# Editing a minibinder against a YfiR family protein

The binder covers a largely helical surface of a YfiR family protein from Verrucomicrobiota. This surface includes a stretch rich in leucine and alanine, together with helices and loops bearing aromatic, polar and charged side chains. All structures and binding effects here are model predictions, and experiments might show otherwise.

Target sequence: MRIARRQFLGHLLAAALAVALAWELSAQTPLSPYQHKALYLFNFAKYTEWPKDAFAGDDAPFVLGILGKDPFGKDLEVIKGKTVRGRKLEVKYFSTLEEVSGCQLLFIALSETNNLAQILKALENTSVLTIAEADGFLQASGMINLVTEKKTAGTQSVAFEVNLAAAQKANLKLDAQLLKLARNVLRT

Starting binder, 94 residues: MSEDEKIAFEILAKILDKGAKLVFGDLDEEEQKKLKKEIQELLKEFAKYAKDPKKVLDEAEKYLEENKDEMSGKEFFHYVQLLDFIKYKLEKLQ

Modelled complex:
Amino acid sequence: MRIARRQFLGHLLAAALAVALAWELSAQTPLSPYQHKALYLFNFAKYTEWPKDAFAGDDAPFVLGILGKDPFGKDLEVIKGKTVRGRKLEVKYFSTLEEVSGCQLLFIALSETNNLAQILKALENTSVLTIAEADGFLQASGMINLVTEKKTAGTQSVAFEVNLAAAQKANLKLDAQLLKLARNVLRT
Amino acid sequence: MSEDEKIAFEILAKILDKGAKLVFGDLDEEEQKKLKKEIQELLKEFAKYAKDPKKVLDEAEKYLEENKDEMSGKEFFHYVQLLDFIKYKLEKLQ
């Protein structure tokens, strides 16, 4: 850790310049929980490999779907307009399971908790990365569950758990560094 | 490296260390408040040397991706998330 610091500091100098500017000009509060969760969605998109047939063509967008009552609101703006794996990131909102189509990543809102089994069964033969924040999601064969953790001062941080077996069954390859970050990984 | 760049490197090392503790650490409310003030003071001093943050961010992102196997998964993703958040904030200032 100490030995890599010099080269690491050279490039982190760049990151800190941008932090410095953002804080100076915006009088910024810390990252909110749903901004943090949005950054996780973007990270999952960046560090997962989809099979080629998951996309309509070489210029097709990367579609992030949100099913149910949107908990992000303006917090999703932290990832708006970005590029993922050479594709423009698009966000689509679905009110019902029947509307879900054309997405590579589906966030399933808490409003859909009573429908998780039906939703996951409908998606079982697809290569859609399923993400939620509901107890029992991984046990129902969901792939990634976001977890809010309490810290010492009552503040919150965000972690996640992975059902690797479910992701592999959908032909999704999760990056090794992403799996190392996960709080828990179900391999069976 | 110019003398200004050497000074900037020293200030940035402090900002990075404190910034990582603030964003990813487990701090109580008073610790967060103190750290924010320390970072703000360092940012004022550092701002005298900042010239082209967008180029710098792109270079840092490229370096992290090329060297991700040399750091822990926690370190890598904390820096990636921090860079993405910073890019968002810079876009809002335009």
């Amino acid at each position: 850790m100490r030995i890599a610091r010099r080269q690491f500091l050279g490039h982190l100098l760049a990151a800190a310049l941008a932090v410095a500017l953002a804080w100076e000009l915006s009088a910024q509060t810390p990252l909110s929980p749903y901004q943090h969760k949005a950054l996780y969605l973007f990270n999952f998109a960046k560090y997962t490999e989809w099979p080629k047939d998951a996309f309509a063509g070489d210029d097709a967008p990367f579609v992030l779907g949100i099913l149910g009552k949107d908990p992000f609101g303006k917090d999703l703006e932290v990832i708006k307009g970005k590029t993922v794996r050479g594709r423009k990131l698009e966000v689509k909102y679905f009110s019902t399971l029947e509307e879900v189509s054309g997405c590579q990543l589906l966030f399933i809102a808490l409003s859909e908790t009573n429908n998780l089994a039906q939703i996951l069964k409908a998606l079982e033969n697809t290569s859609v990365l399923t993400i939620a924040e509901a107890d029992g999601f991984l046990q129902a064969s969901g792939m990634i569950n976001l977890v809010t953790e309490k810290k010492t001062a009552g503040t919150q941080s965000v972690a996640f758990e992975v059902n690797l077996a479910a992701a592999q069954k959908a032909n999704l390859k999760l990056d090794a560094q992403l799996l190392k970050l996960a709080r828990n990984v179900l391999r069976t | 490296m110019s003398e200004d760049e050497k000074i900037a490197f020293e200030i940035l090392a402090k900002i990075l260390d404190k910034g990582a503790k603030l964003v990813f650490g487990d701090l109580d409310e008073e610790e967060q408040k103190k750290l924010k003030k320390e970072i703000q003071e360092l940012l004022k001093e550092f701002a005298k040397y900042a010239k082209d943050p967008k180029k710098v961010l792109d270079e840092a992102e490229k370096y992290l991706e090329e060297n991700k196997d040399e750091m822990s998964g926690k370190e890598f993703f904390h820096y990636v998330q921090l860079l993405d958040f910073i890019k968002y904030k810079l876009e809002k200032l335009q």

Each trial is compared with the parent sequence, the best design up to that point. The starting binder has no reliably predicted position on the target.

## 1. F77Y

F77Y, in binder helix 4, gives essentially unaltered computed binding. The edit adds a hydroxyl to the ring, but neither version settles on the target, so contacts cannot be compared. F77 stays.

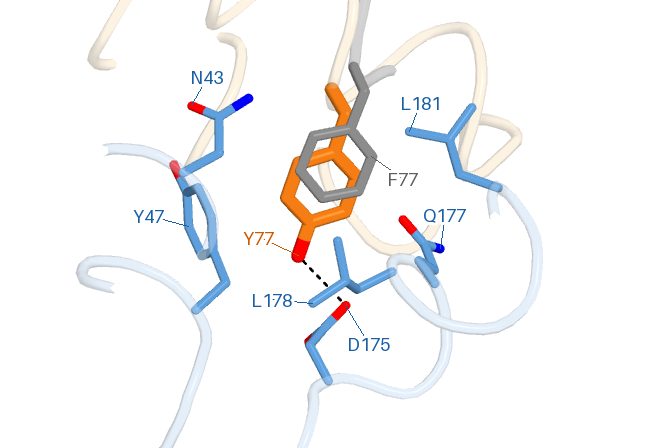
F77Y near target Y47, Q177, L178 and L181, with the old side chain gray, the new one orange and target residues blue. Throughout, dashed lines are the polar contacts of just the one model drawn; the description keeps to bonds found in a majority of the models.

## 2. Y63Q

The model indicates that Y63Q, in binder helix 3, makes little difference to binding. Exchanging the ring for a flexible amide leaves the placement just as uncertain, and Y63 stays.

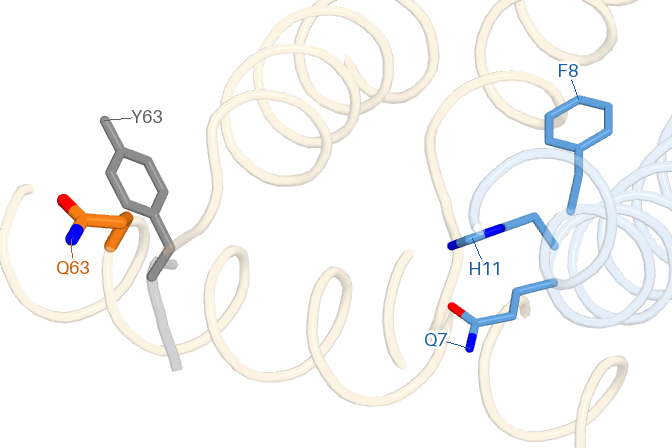
Y63Q with target Q7, F8 and H11.

## 3. E59S

With E59S, also in helix 3, predicted affinity improves. The binder now takes up a defined position, although S59 makes no consistent contact with the target. Removing a charge or shortening the side chain may help, but the contacts do not show why. E59S joins the parent sequence.

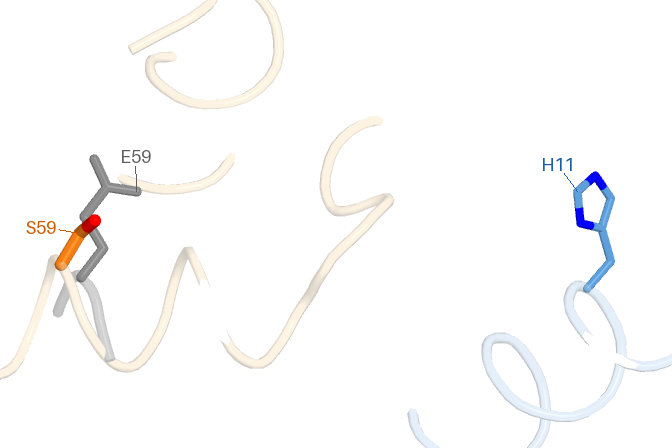
E59S with target H11.

## 4. F24N and V80R

Together, F24N and V80R are predicted to make binding far worse. In the parent sequence, F24 in helix 1 rests against target L31 and H36, while V80 in helix 4 grazes target N43, K46 and Y47. The variant loses its defined placement. Asparagine gives up the ring's nonpolar surface, and arginine may bring bulk and positive charge too near target K46. Either could be responsible, and neither is kept.

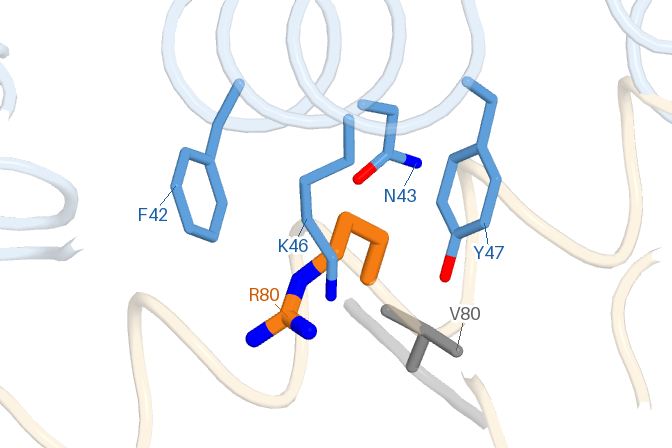
V80R near target F42, N43, K46 and Y47, with the variant laid onto the earlier design's pose.

## 5. F85W

For F85W, in helix 4, predicted affinity goes down. F85 lies against target L31, whereas the tryptophan variant cannot be placed reliably. The larger ring may fit poorly into a space that suits phenylalanine. F85 stays.

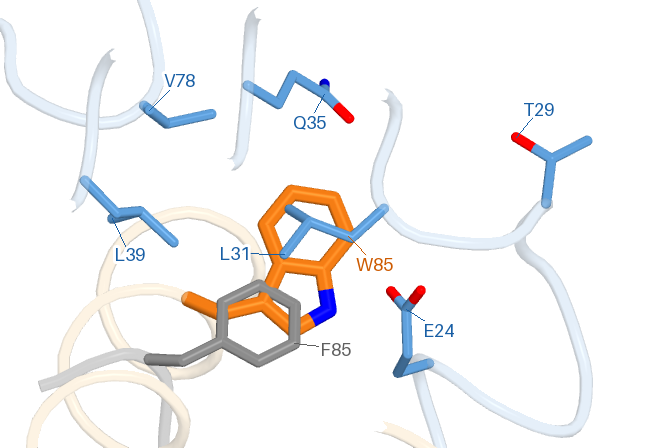
F85W with target L31, Q35 and L39 among the surrounding residues.

## 6. G73A

With G73A in helix 4, the target is expected to be held more tightly. G73 offers only a backbone hydrogen bond to target Q177, whereas A73 nestles against target Q177, K180 and L181. The methyl group probably fills a small space, and alanine also favors helices more than glycine does. Elsewhere, binder K36 loses its hydrogen bond and packing with target S26, and binder L43 leaves target L21. G73A is carried forward.

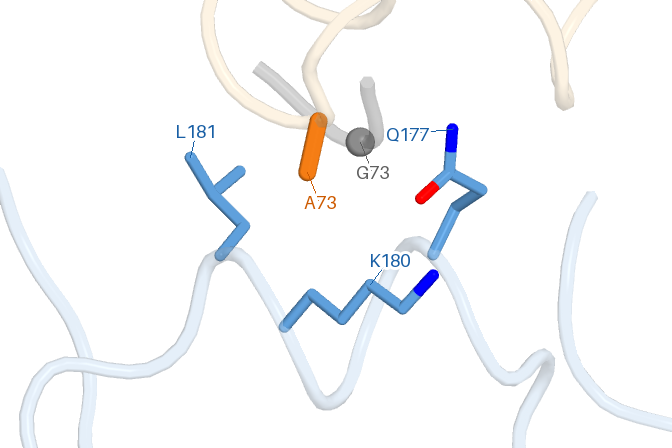
G73A with target Q177, K180 and L181.

## 7. K74F

K74F, at the next position in helix 4, gives weaker computed binding. K74 only brushes target L181, while F74 sits against it. The binder also shifts, bringing its F46 onto target L17 and taking its K51 off target H11. The rearrangement may cost more than the new hydrophobic contacts return. K74 stays.

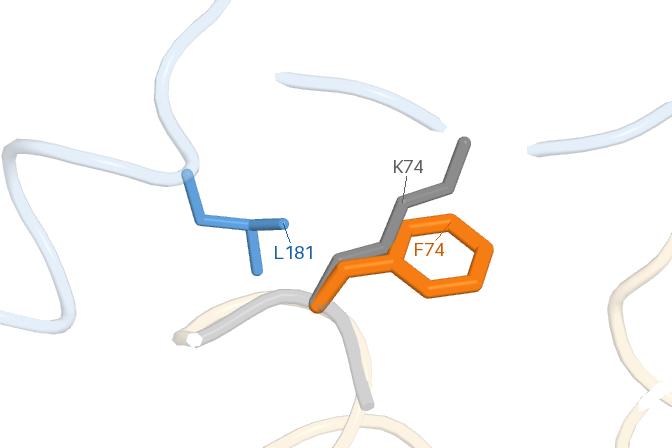
K74F beside target L181, with the old binder laid onto the new pose.

## 8. D84Q and L90F

The model indicates that D84Q and L90F, both in helix 4, together strengthen the interface. Q84 keeps the contact that D84 makes with target F42 but trades a salt bridge to target K46 for a hydrogen bond to target N43. L90 lies against target L21, whereas F90 only skims target A18.

Binder E65 gains a salt bridge to target K46, binder Q81 gains contact with target Y40, and binder F77 leaves target N43. A neutral amide at 84 may free the target lysine for another partner, but neither edit is tested alone. Both enter the parent sequence.

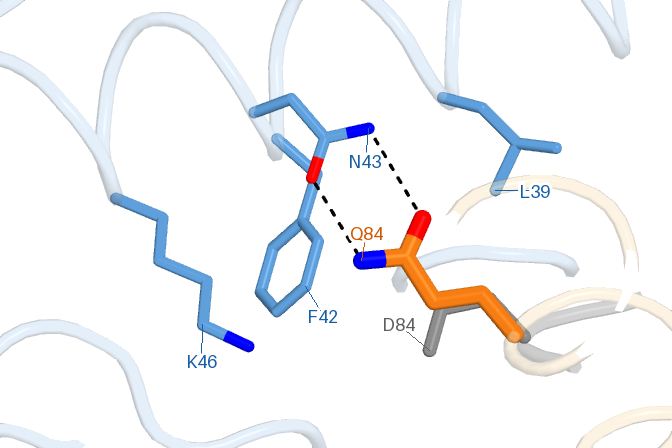
D84Q with target L39, F42, N43 and K46.

## 9. L22F and D26P

With L22F and D26P, predicted affinity worsens. L22, in helix 1, has no lasting target contact, while F22 reaches target A27. D26, in the following loop, lies against target K151 and T152 and hydrogen-bonds to T152 and the backbone of T152 and A153. P26 retains only glancing contact with K151 and T152.

Binder G25 also loses its backbone hydrogen bond to target K151, although binder E91 gains a salt bridge to target K82. The lost hydrogen bonds are a plausible cause, but the two edits cannot be separated. Both are dropped.

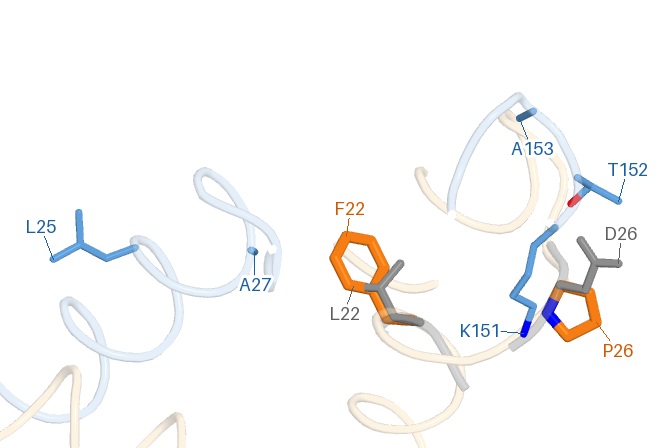
D26P and L22F with target A27, K151, T152 and A153.

## 10. Q81L

Q81L, in helix 4, is predicted to leave binding about the same. Leucine preserves the contacts with target L39 and Y40 but cannot hydrogen-bond to target H36 as glutamine does. Binder E61 also loses its salt bridge to target K46. Nonpolar packing may offset these losses. Q81 stays.

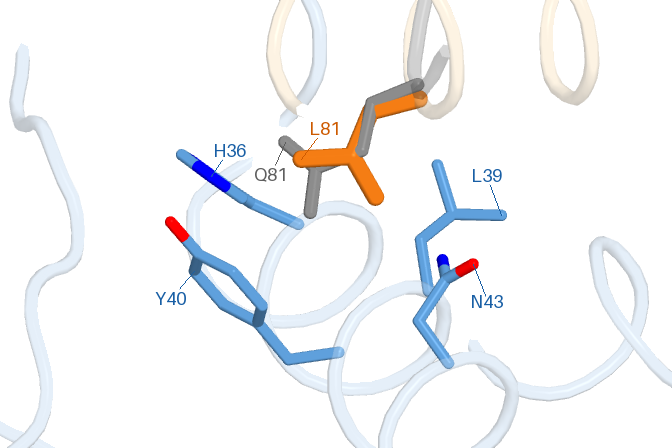
Q81L with target H36, L39, Y40 and N43.

## 11. D26F

For D26F, predicted affinity falls sharply. The ring lies against target K151, but the aspartate's hydrogen bonds to target T152 and A153 disappear and the binder shifts. Binder E91 again pairs with target K82. This single edit supports the inference from D26P that the loop needs a small hydrogen-bond acceptor here. D26 stays.

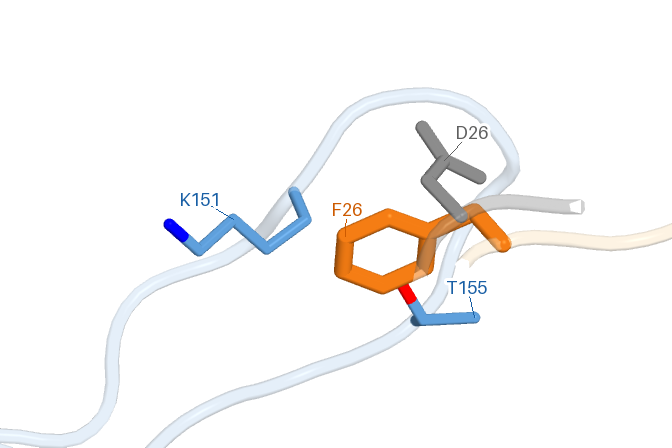
D26F near target K151 and T155, with the old binder laid onto the new pose.

## 12. F85I and L93M

With F85I and L93M in helix 4, the target is expected to be held more weakly. I85 keeps the contact with target L31 and adds L39. M93 grazes target A20, whereas L93 has no consistent partner. The binder shifts, its F24 gains a backbone hydrogen bond to target K151, and its Q81 leaves target Y40. Alongside F85W, this suggests that phenylalanine's shape suits position 85, though L93M may contribute. Neither edit is kept.

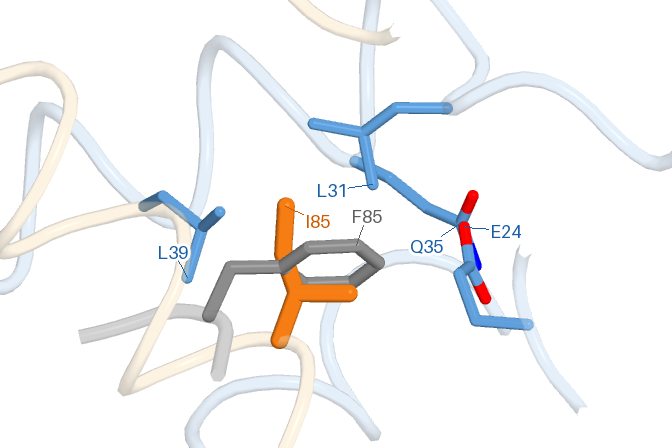
F85I with target E24, L31, Q35 and L39.

## 13. E91K

E91K, in helix 4, gives roughly unchanged computed binding. E91 lightly touches target K82, and K91 is just as loosely placed against target K80 and G81. Such peripheral contact may explain why reversing the charge matters little. E91 stays.

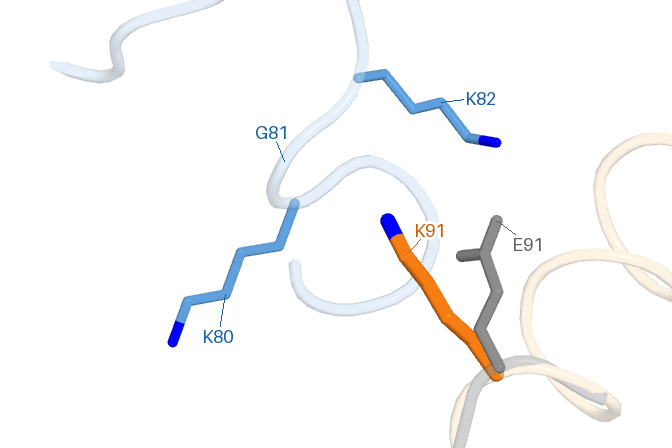
E91K with target K80, G81 and K82.

## 14. K68E and L93F

The model indicates that K68E and L93F together weaken the interface. K68, in helix 3, forms a salt bridge with target D175. E68 keeps the backbone hydrogen bond to target Q177 and rests against that residue, but puts a negative charge beside D175. F93 gains contacts with target L21 and L25 that L93 lacks.

Binder E65 loses its hydrogen bond and packing with target Y47, and binder M71 loses its backbone hydrogen bond to target Q177. Charge repulsion is a likely cause, although both variants at position 93 also fare worse and neither isolates its effect. Both edits are dropped.

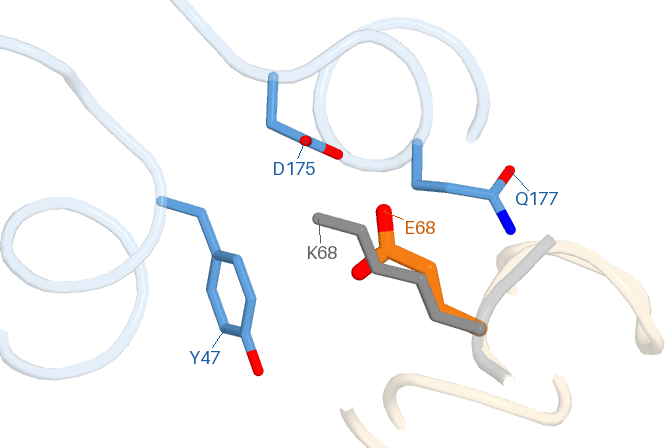
K68E with target Y47, D175 and Q177.

## 15. Y79R

With Y79R, in helix 4, predicted affinity improves greatly. Neither tyrosine nor arginine makes a sustained target contact, so the contacts do not explain the gain. An effect on the binder's own structure or charge is possible. Y79R joins the parent sequence.

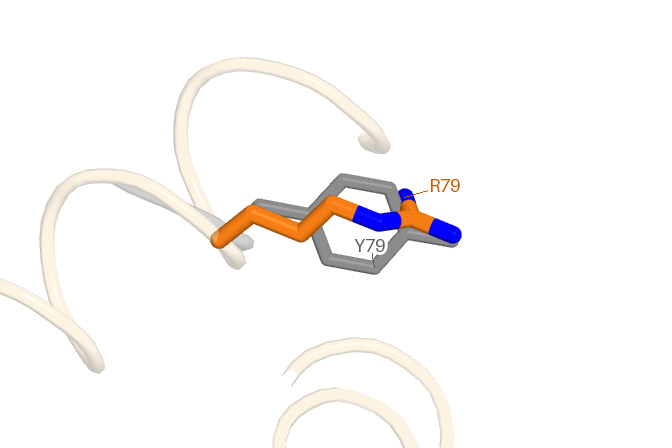
Y79R, with no target residue close enough to be drawn.

## 16. K51A

K51A, in the loop before helix 3, is predicted to make the binder bind much as before. K51 skims target Q7, G10 and H11, while A51 sits more closely against Q7 and H11, and binder A47 gains contact with target A14. The closer fit brings no clear benefit, so K51 stays.

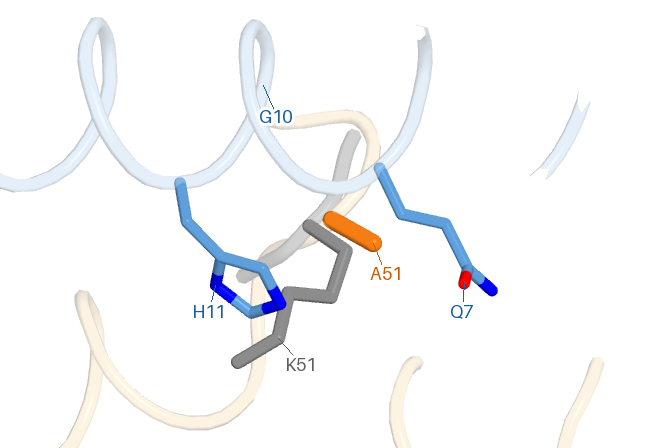
K51A with target Q7, G10 and H11.

## What the predictions favor

The best design carries E59S, G73A, Y79R, D84Q and L90F. Its predicted binding is far better than that of the starting binder, and its interface is modelled with confidence.

Final binder: MSEDEKIAFEILAKILDKGAKLVFGDLDEEEQKKLKKEIQELLKEFAKYAKDPKKVLDSAEKYLEENKDEMSAKEFFHRVQLLQFIKYKFEKLQ

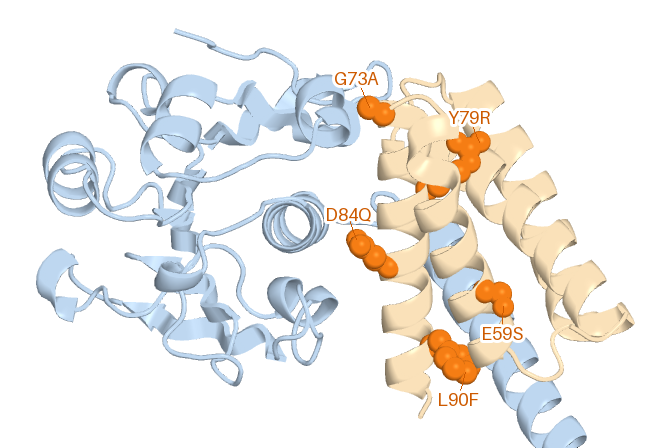
The final complex, with the target pale blue, the binder pale orange and side chains that differ from the start as orange spheres.

The predictions favor a broad nonpolar face, much of it on binder helix 4. Binder L43, P53, I86, F90 and L93 cover the target helix from G10 to A22, although several of these go untested. Binder F24 and F85 meet target L31, and F76 and F77 meet target Y47. Alanine is preferred to glycine at 73, against target Q177, K180 and L181.

Polar target residues appear to want matched partners. Binder D26 hydrogen-bonds to target T152, K68 pairs with target D175, and E61 and E65 pair with target K46. The amides of binder Q81 and Q84 reach target H36 and N43, though leucine serves about as well at 81.

The predictions argue against phenylalanine at 26 or 74 and tryptophan at 85. With less certainty, because the edits come in pairs, they also disfavor proline at 26, asparagine at 24, an acid at 68, arginine at 80 and isoleucine at 85. Added hydrophobic contact alone does not ensure a predicted gain, while S59 and R79 bring gains without any consistent target contact, so positions off the interface also deserve testing.